The target is a DUF2529 domain-containing protein from Fictibacillus.

Target sequence: MQKIFSTQLNGIFTKIQQESEYAIEDAARLLAQTLMSRGTVYFATKSEMKAIAAEGMNGPEAFPAAKELSDSDIPMLTSTDIVIAANGFLDDEGLPGLARKVKDQTETPVILITSLNEEGESQAVEWDAFIRLPLRGGLVPFENGERYGIPSAMAGLFAFHVICLTAKEILEEYE

Starting minibinder sequence: MDKEGLEYFAGLIVTANFGKSTGERDEAFDEILKIQKADSQYREFYKELADKLYEAKESGKFSKEEFIAILNALVRKWLQ

Computed backbone of the complex, before any changes:
Amino acid sequence: MQKIFSTQLNGIFTKIQQESEYAIEDAARLLAQTLMSRGTVYFATKSEMKAIAAEGMNGPEAFPAAKELSDSDIPMLTSTDIVIAANGFLDDEGLPGLARKVKDQTETPVILITSLNEEGESQAVEWDAFIRLPLRGGLVPFENGERYGIPSAMAGLFAFHVICLTAKEILEEYE
Amino acid sequence: MDKEGLEYFAGLIVTANFGKSTGERDEAFDEILKIQKADSQYREFYKELADKLYEAKESGKFSKEEFIAILNALVRKWLQ
Repeated sequence: MQKIFSTQLNGIFTKIQQESEYAIEDAARLLAQTLMSRGTVYFATKSEMKAIAAEGMNGPEAFPAAKELSDSDIPMLTSTDIVIAANGFLDDEGLPGLARKVKDQTETPVILITSLNEEGESQAVEWDAFIRLPLRGGLVPFENGERYGIPSAMAGLFAFHVICLTAKEILEEYE
Repeated sequence: MDKEGLEYFAGLIVTANFGKSTGERDEAFDEILKIQKADSQYREFYKELADKLYEAKESGKFSKEEFIAILNALVRKWLQ
């Protein structure tokens, strides 16, 4: 039922805003700095989170310089660049491996957008900003006892757009 | 714009790019934004810096050392 899906999805959006308020501000400042410095926005995205990369690279509000991150990019990264990493769920080895290399080997800030498999799941890397998605599976219960309408791509896009809008507000307030 | 002001601004740029914590970087960036709003000469300096950093990245010669060298050279240029 469409109403159940939209109501539950809006609840997820509200929760992202409430629980990640400071992380969103941190990410937006880092992004604003990259944009102001003519840096490149790199995407390290997995599976359905590639929707974030599509928006940033090819969408109607695409960044002036944006690309998917590859291993060959790492030696060229600078402090004026930014990496946006995203996947559906974080696990012990679920972090985008390229994003970890960036934190280990460069001065480039890394924003991570993901869900935790379990409450309190620890993170070995201190990301420059971490936006947690409150995902738990399908939003709509069906008569067969299964749940459908997994919202991960939509939740990731919401977080991404809020970061971008906040960065735009920061830049416009001081121009 | 005087020497002390520009050297302070350059230090903020270093901290905003290489600070140890997100908080330290954010504070430096917020101060950069405030200074630029109050005095357009600093905004023009930052704009020229951004262009030179972009050119350096296009040539493939862009490390932390190169960033600082470009920044210091620009400071010297603006103080002549």

All structures and binding changes described here are computed predictions, not laboratory measurements.

## Trial 1: F18Y

Problem: Is F18Y predicted to compromise binding?

Solution: No, it is predicted to strengthen it. In the binder's first helix, Phe18 rests against target Ser79 and Glu107. Tyrosine keeps both contacts and adds a hydrogen bond to Ser79, so its hydroxyl probably suits these polar loop residues. F18Y is carried forward.

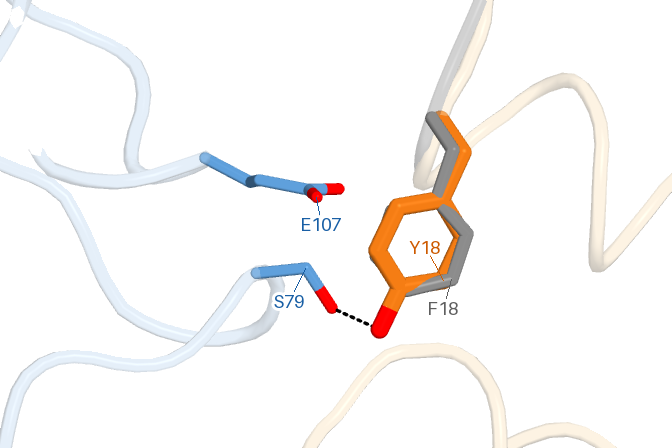
F18Y beside target Ser79 and Glu107, with the old side chain gray, the new one orange and target residues blue. These views use one predicted model apiece and draw its polar contacts as dashes; the discussion ignores those that don't recur across predictions.

## Trial 2: D51E

Problem: Is the D51E variant a stronger or weaker predicted binder than the best design so far?

Solution: Much weaker. Asp51, in the binder's third helix, forms a salt bridge with target Arg38, which glutamate only grazes. Binder Thr22, Phe29 and Lys61 also lose contacts. Since the charge is unchanged, the extra length probably spoils the pairing. Asp51 stays.

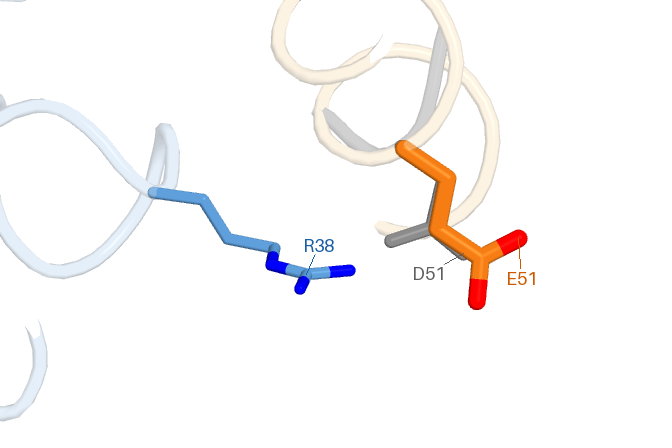
D51E with target Arg38.

## Trial 3: F29D

Problem: Categorise the predicted effect of F29D: affinity-enhancing, affinity-reducing or affinity-neutral.

Solution: Sharply affinity-reducing, as modelled. Phe29, in the binder's second helix, lies against target Arg29, Ala32, Gln33 and Met36. With aspartate, the binder cannot be placed reliably on the target. A small charged group is presumably a poor cover for this partly nonpolar helix face. Phe29 stays.

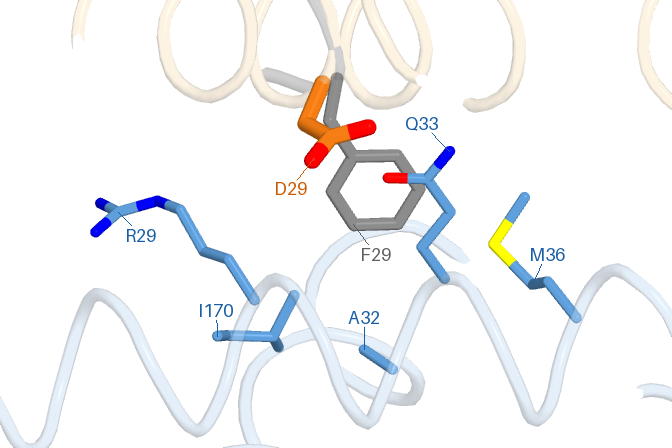
F29D laid onto the earlier design's pose, with target Arg29, Ala32, Gln33 and Met36.

## Trial 4: G60F

Problem: Would you expect G60F to help this binder engage the target?

Solution: No, it is expected to hinder engagement severely. Both residues at this binder loop position merely brush target Met76, so the contacts do not explain the result. The loop may need a backbone shape that glycine adopts more easily. Gly60 stays.

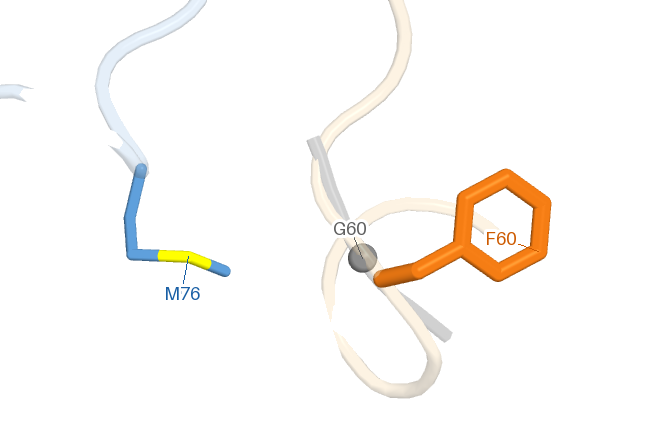
G60F with target Met76.

## Trial 5: R25K

Problem: What is the expected binding outcome of R25K?

Solution: Improved binding is predicted. Arg25, in the binder's second helix, forms a salt bridge with target Asp128, whereas lysine has only glancing contact with target Leu30 and Asp128. The contacts offer no explanation for the gain. R25K is carried forward alongside F18Y.

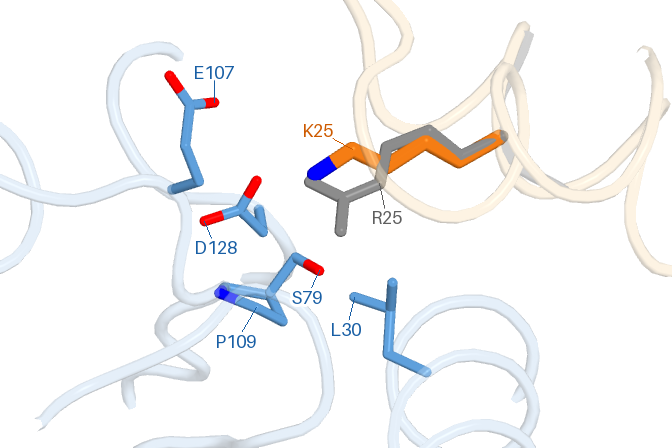
R25K with target Leu30, Pro109 and Asp128.

## Trial 6: F62N

Problem: Report the expected binding outcome of F62N relative to the best design so far.

Solution: Predicted to be comparable. Binder loop residue Phe62 leans on target Thr78. Asparagine touches target Met76 and Thr78 and hydrogen-bonds to the backbone of Pro75 and Leu77. Binder Lys37 and Lys57 also gain hydrogen bonds, while Lys61 loses contact with target Met76. New hydrogen bonds may bring little because they replace bonds to water. Phe62 stays.

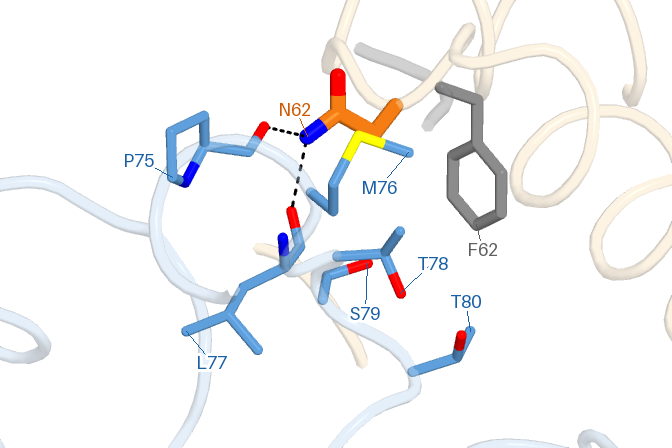
F62N with target residues Pro75 through Thr80.

## Trial 7: F29W

Problem: Tell me if F29W compromises predicted binding.

Solution: Yes, predicted binding is badly compromised. Tryptophan retains the contacts of binder Phe29 with target Gln33 and Met36 but loses those with Arg29 and Ala32. Binder Ala16 loses its backbone hydrogen bond to target Gln33, and binder Thr22 its contacts with target Asp26 and Asp128. The larger ring seems to push the surfaces out of register. Phe29 stays.

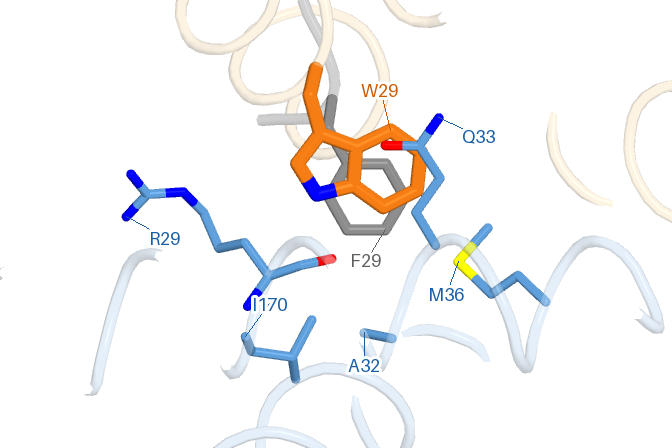
F29W with target Arg29, Ala32, Gln33 and Met36.

## Trial 8: F29Y

Problem: Is the F29Y variant a stronger or weaker predicted binder than the best design so far?

Solution: Far weaker. Binder Phe29 fits against the target helix around Ala32 and Met36, but tyrosine yields no dependable arrangement of the complex. The site may have neither room nor a partner for the added hydroxyl. Together with aspartate and tryptophan, this suggests that both size and nonpolar character matter. Phe29 stays.

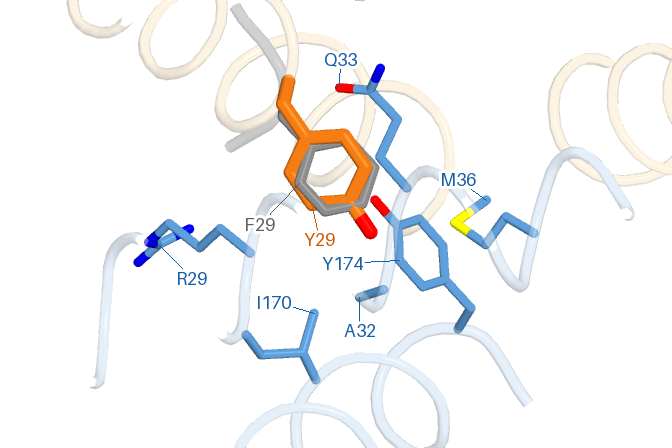
F29Y with target Arg29, Ala32, Gln33, Met36, Ile170 and Tyr174.

## Trial 9: D26L

Problem: Is D26L predicted to be affinity-enhancing, affinity-reducing or affinity-neutral?

Solution: Affinity-enhancing, as modelled. In the second helix, the binder's Asp26 touches target Arg29 but sits near the target's own Asp26, another negative charge. Leucine nestles against target Asp26, Arg29 and Leu30. Binder Thr22 leaves target Asp26, and its hydrogen bond moves from the backbone of target Asp128 to the side chain. Less repulsion and better nonpolar packing probably both help. D26L is carried forward.

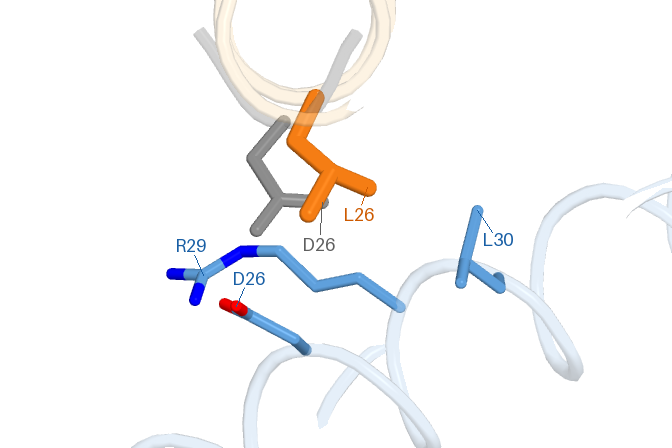
D26L with target Asp26, Arg29 and Leu30.

## Trial 10: L53I

Problem: Would you expect L53I to help this binder engage the target?

Solution: No, predicted engagement seems unaffected. In the binder's third helix, either isomer only skims target Thr80, which may be why branching matters little. Binder Lys57 gains hydrogen bonds to target Thr78 and Thr80 without evident benefit. Leu53 stays.

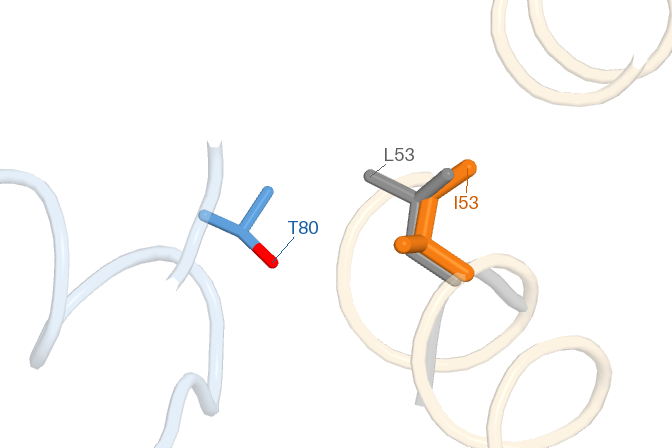
L53I with target Thr80.

## Trial 11: F62I

Problem: What is the expected binding outcome of F62I?

Solution: Binding is expected to be about unchanged. Binder Phe62 now lies against target Thr78 and Thr80. Isoleucine loses Thr80 but keeps Thr78 and adds a backbone hydrogen bond to it. Like asparagine, it suggests that this loop position does not need a ring. Phe62 stays.

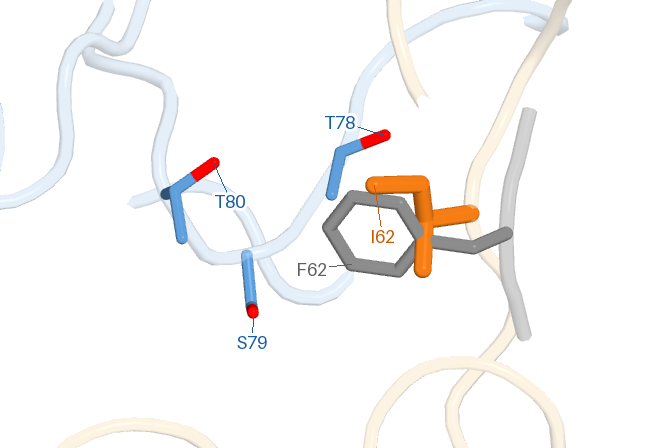
F62I with target Thr78, Ser79 and Thr80.

## Trial 12: K61R

Problem: Report the expected binding outcome of K61R relative to the best design so far.

Solution: Computed binding is comparable. Binder loop residue Lys61 rests on target Met76, while arginine keeps the charge but finds no lasting partner on the target. That contact appears to contribute little. Lys61 stays.

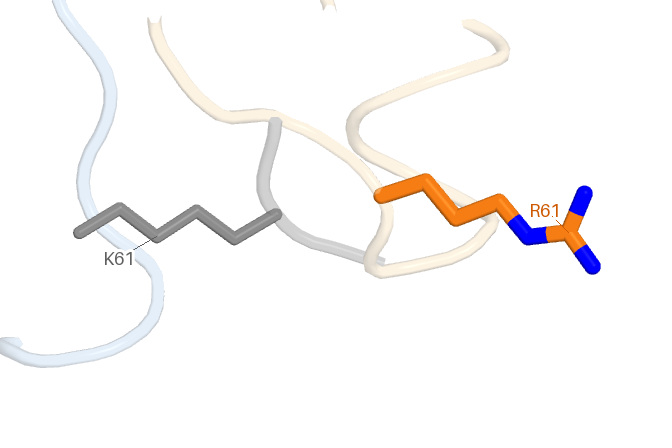
K61R with the old binder laid onto the new pose and no target residue near enough to draw.

## Trial 13: Y54Q

Problem: Does Y54Q compromise predicted binding?

Solution: No, predicted binding is intact. Tyr54, in the binder's third helix, lies against target Arg38, and glutamine does the same. The contact apparently does not depend on an aromatic ring. Tyr54 stays.

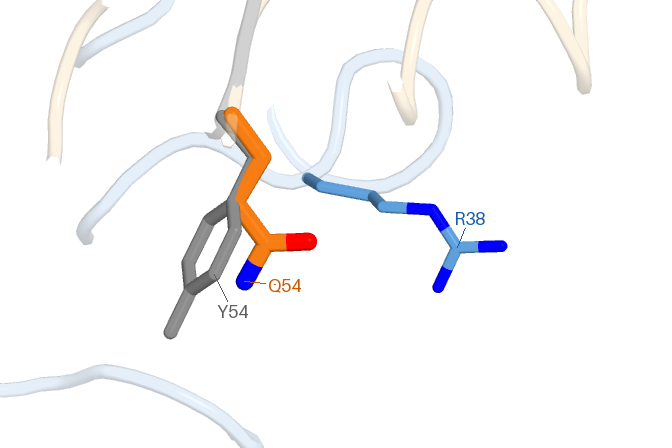
Y54Q with target Arg38.

## Trial 14: Y46F

Problem: Is the Y46F variant a stronger or weaker predicted binder than the best design so far?

Solution: Neither, it is about on par. Tyr46, in the binder's third helix, touches target Met36 and hydrogen-bonds to Ser37. Phenylalanine keeps only the Met36 contact, so this hydroxyl seems dispensable, although adding one helps at binder position 18. Tyr46 stays.

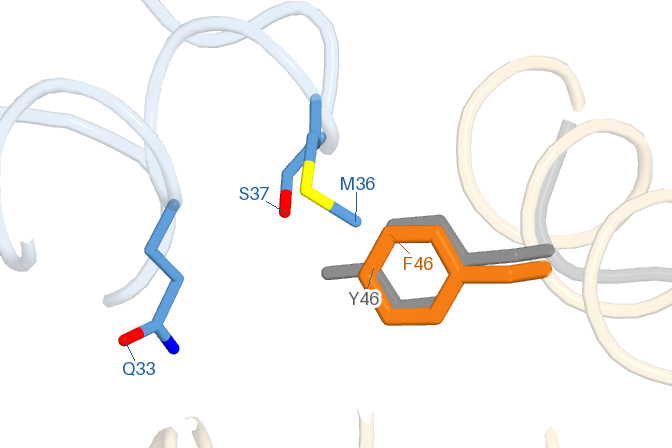
Y46F with target Gln33, Met36 and Ser37.

## Trial 15: L26S

Problem: Categorise the predicted effect of L26S: affinity-enhancing, affinity-reducing or affinity-neutral.

Solution: Affinity-reducing, as modelled. Binder Leu26 covers target Asp26, Arg29 and Leu30, whereas serine just hydrogen-bonds to Arg29. A new hydrogen bond from binder Lys57 to target Tyr42 does not compensate. Since serine is also uncharged, leucine's packing probably matters beyond the removal of repulsion. Leu26 stays.

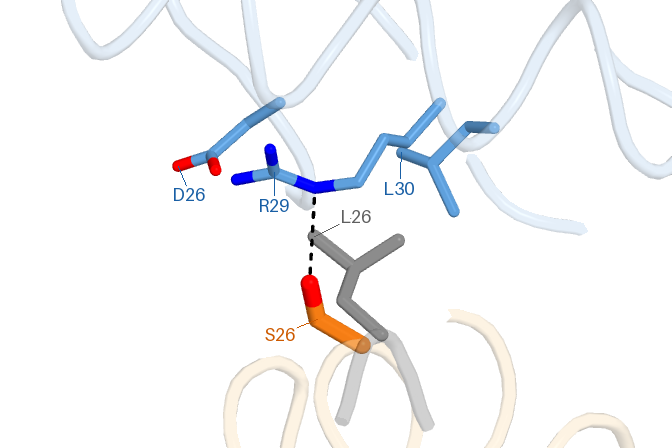
L26S with target Asp26, Arg29 and Leu30.

## Trial 16: L33M

Problem: Would you expect L33M to help this binder engage the target?

Solution: No, modelled engagement is much the same. In the binder's second helix, leucine and methionine both sit against target Met36 and Tyr174, a nonpolar patch that seems to accept either shape. Binder Lys57 gains a hydrogen bond to target Tyr42 with no clear benefit. Leu33 stays.

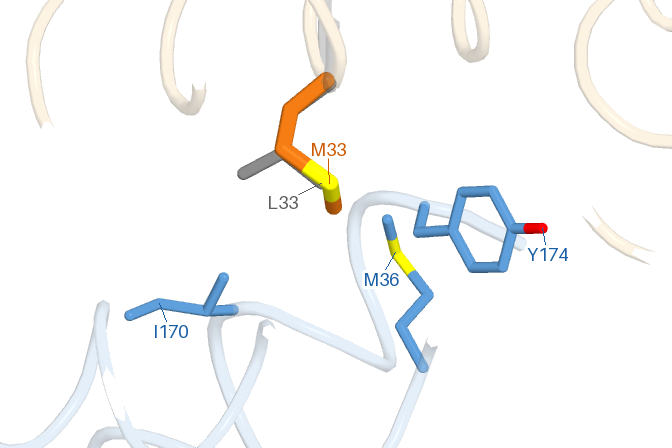
L33M with target Met36, Ile170 and Tyr174.

## What the predictions favor

The best design overall is F18Y+R25K+D26L, predicted to bind far better than the start, with a confidently modelled interface.

Final sequence: MDKEGLEYFAGLIVTANYGKSTGEKLEAFDEILKIQKADSQYREFYKELADKLYEAKESGKFSKEEFIAILNALVRKWLQ

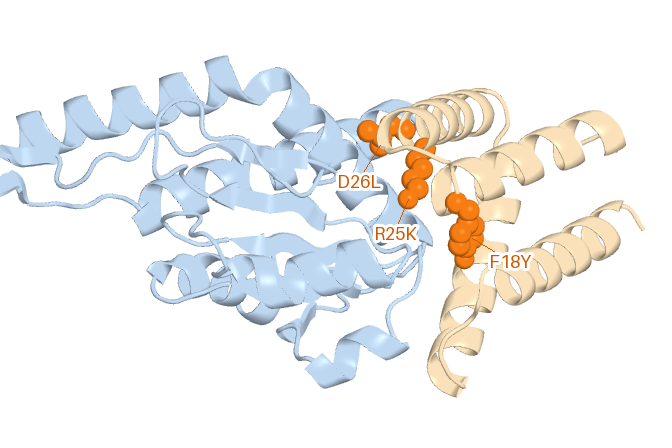
The final complex, with the target pale blue, the binder pale orange and side chains that differ from the start as orange spheres.

Against the target helix running through Asp26 to Met36, the predictions favor a nonpolar face on the binder's second helix: leucine at 26, phenylalanine at 29, and leucine or methionine at 33. Position 29 is especially strict, tolerating none of aspartate, tyrosine or tryptophan.

Toward the target's loops, they favor well-placed polar groups: binder Tyr18 hydrogen-bonding to target Ser79, and the short binder Asp51 pairing with target Arg38. Lysine is preferred to arginine at binder position 25, for unclear reasons. Binder positions 46, 53, 54, 61 and 62 accept the alternatives tried, and extra hydrogen bonds alone do not assure a gain.

Besides replacing Phe29, the binder changes that the predictions advise against are an acidic or small polar side chain at 26, a longer acid at 51, and a bulky ring in place of Gly60.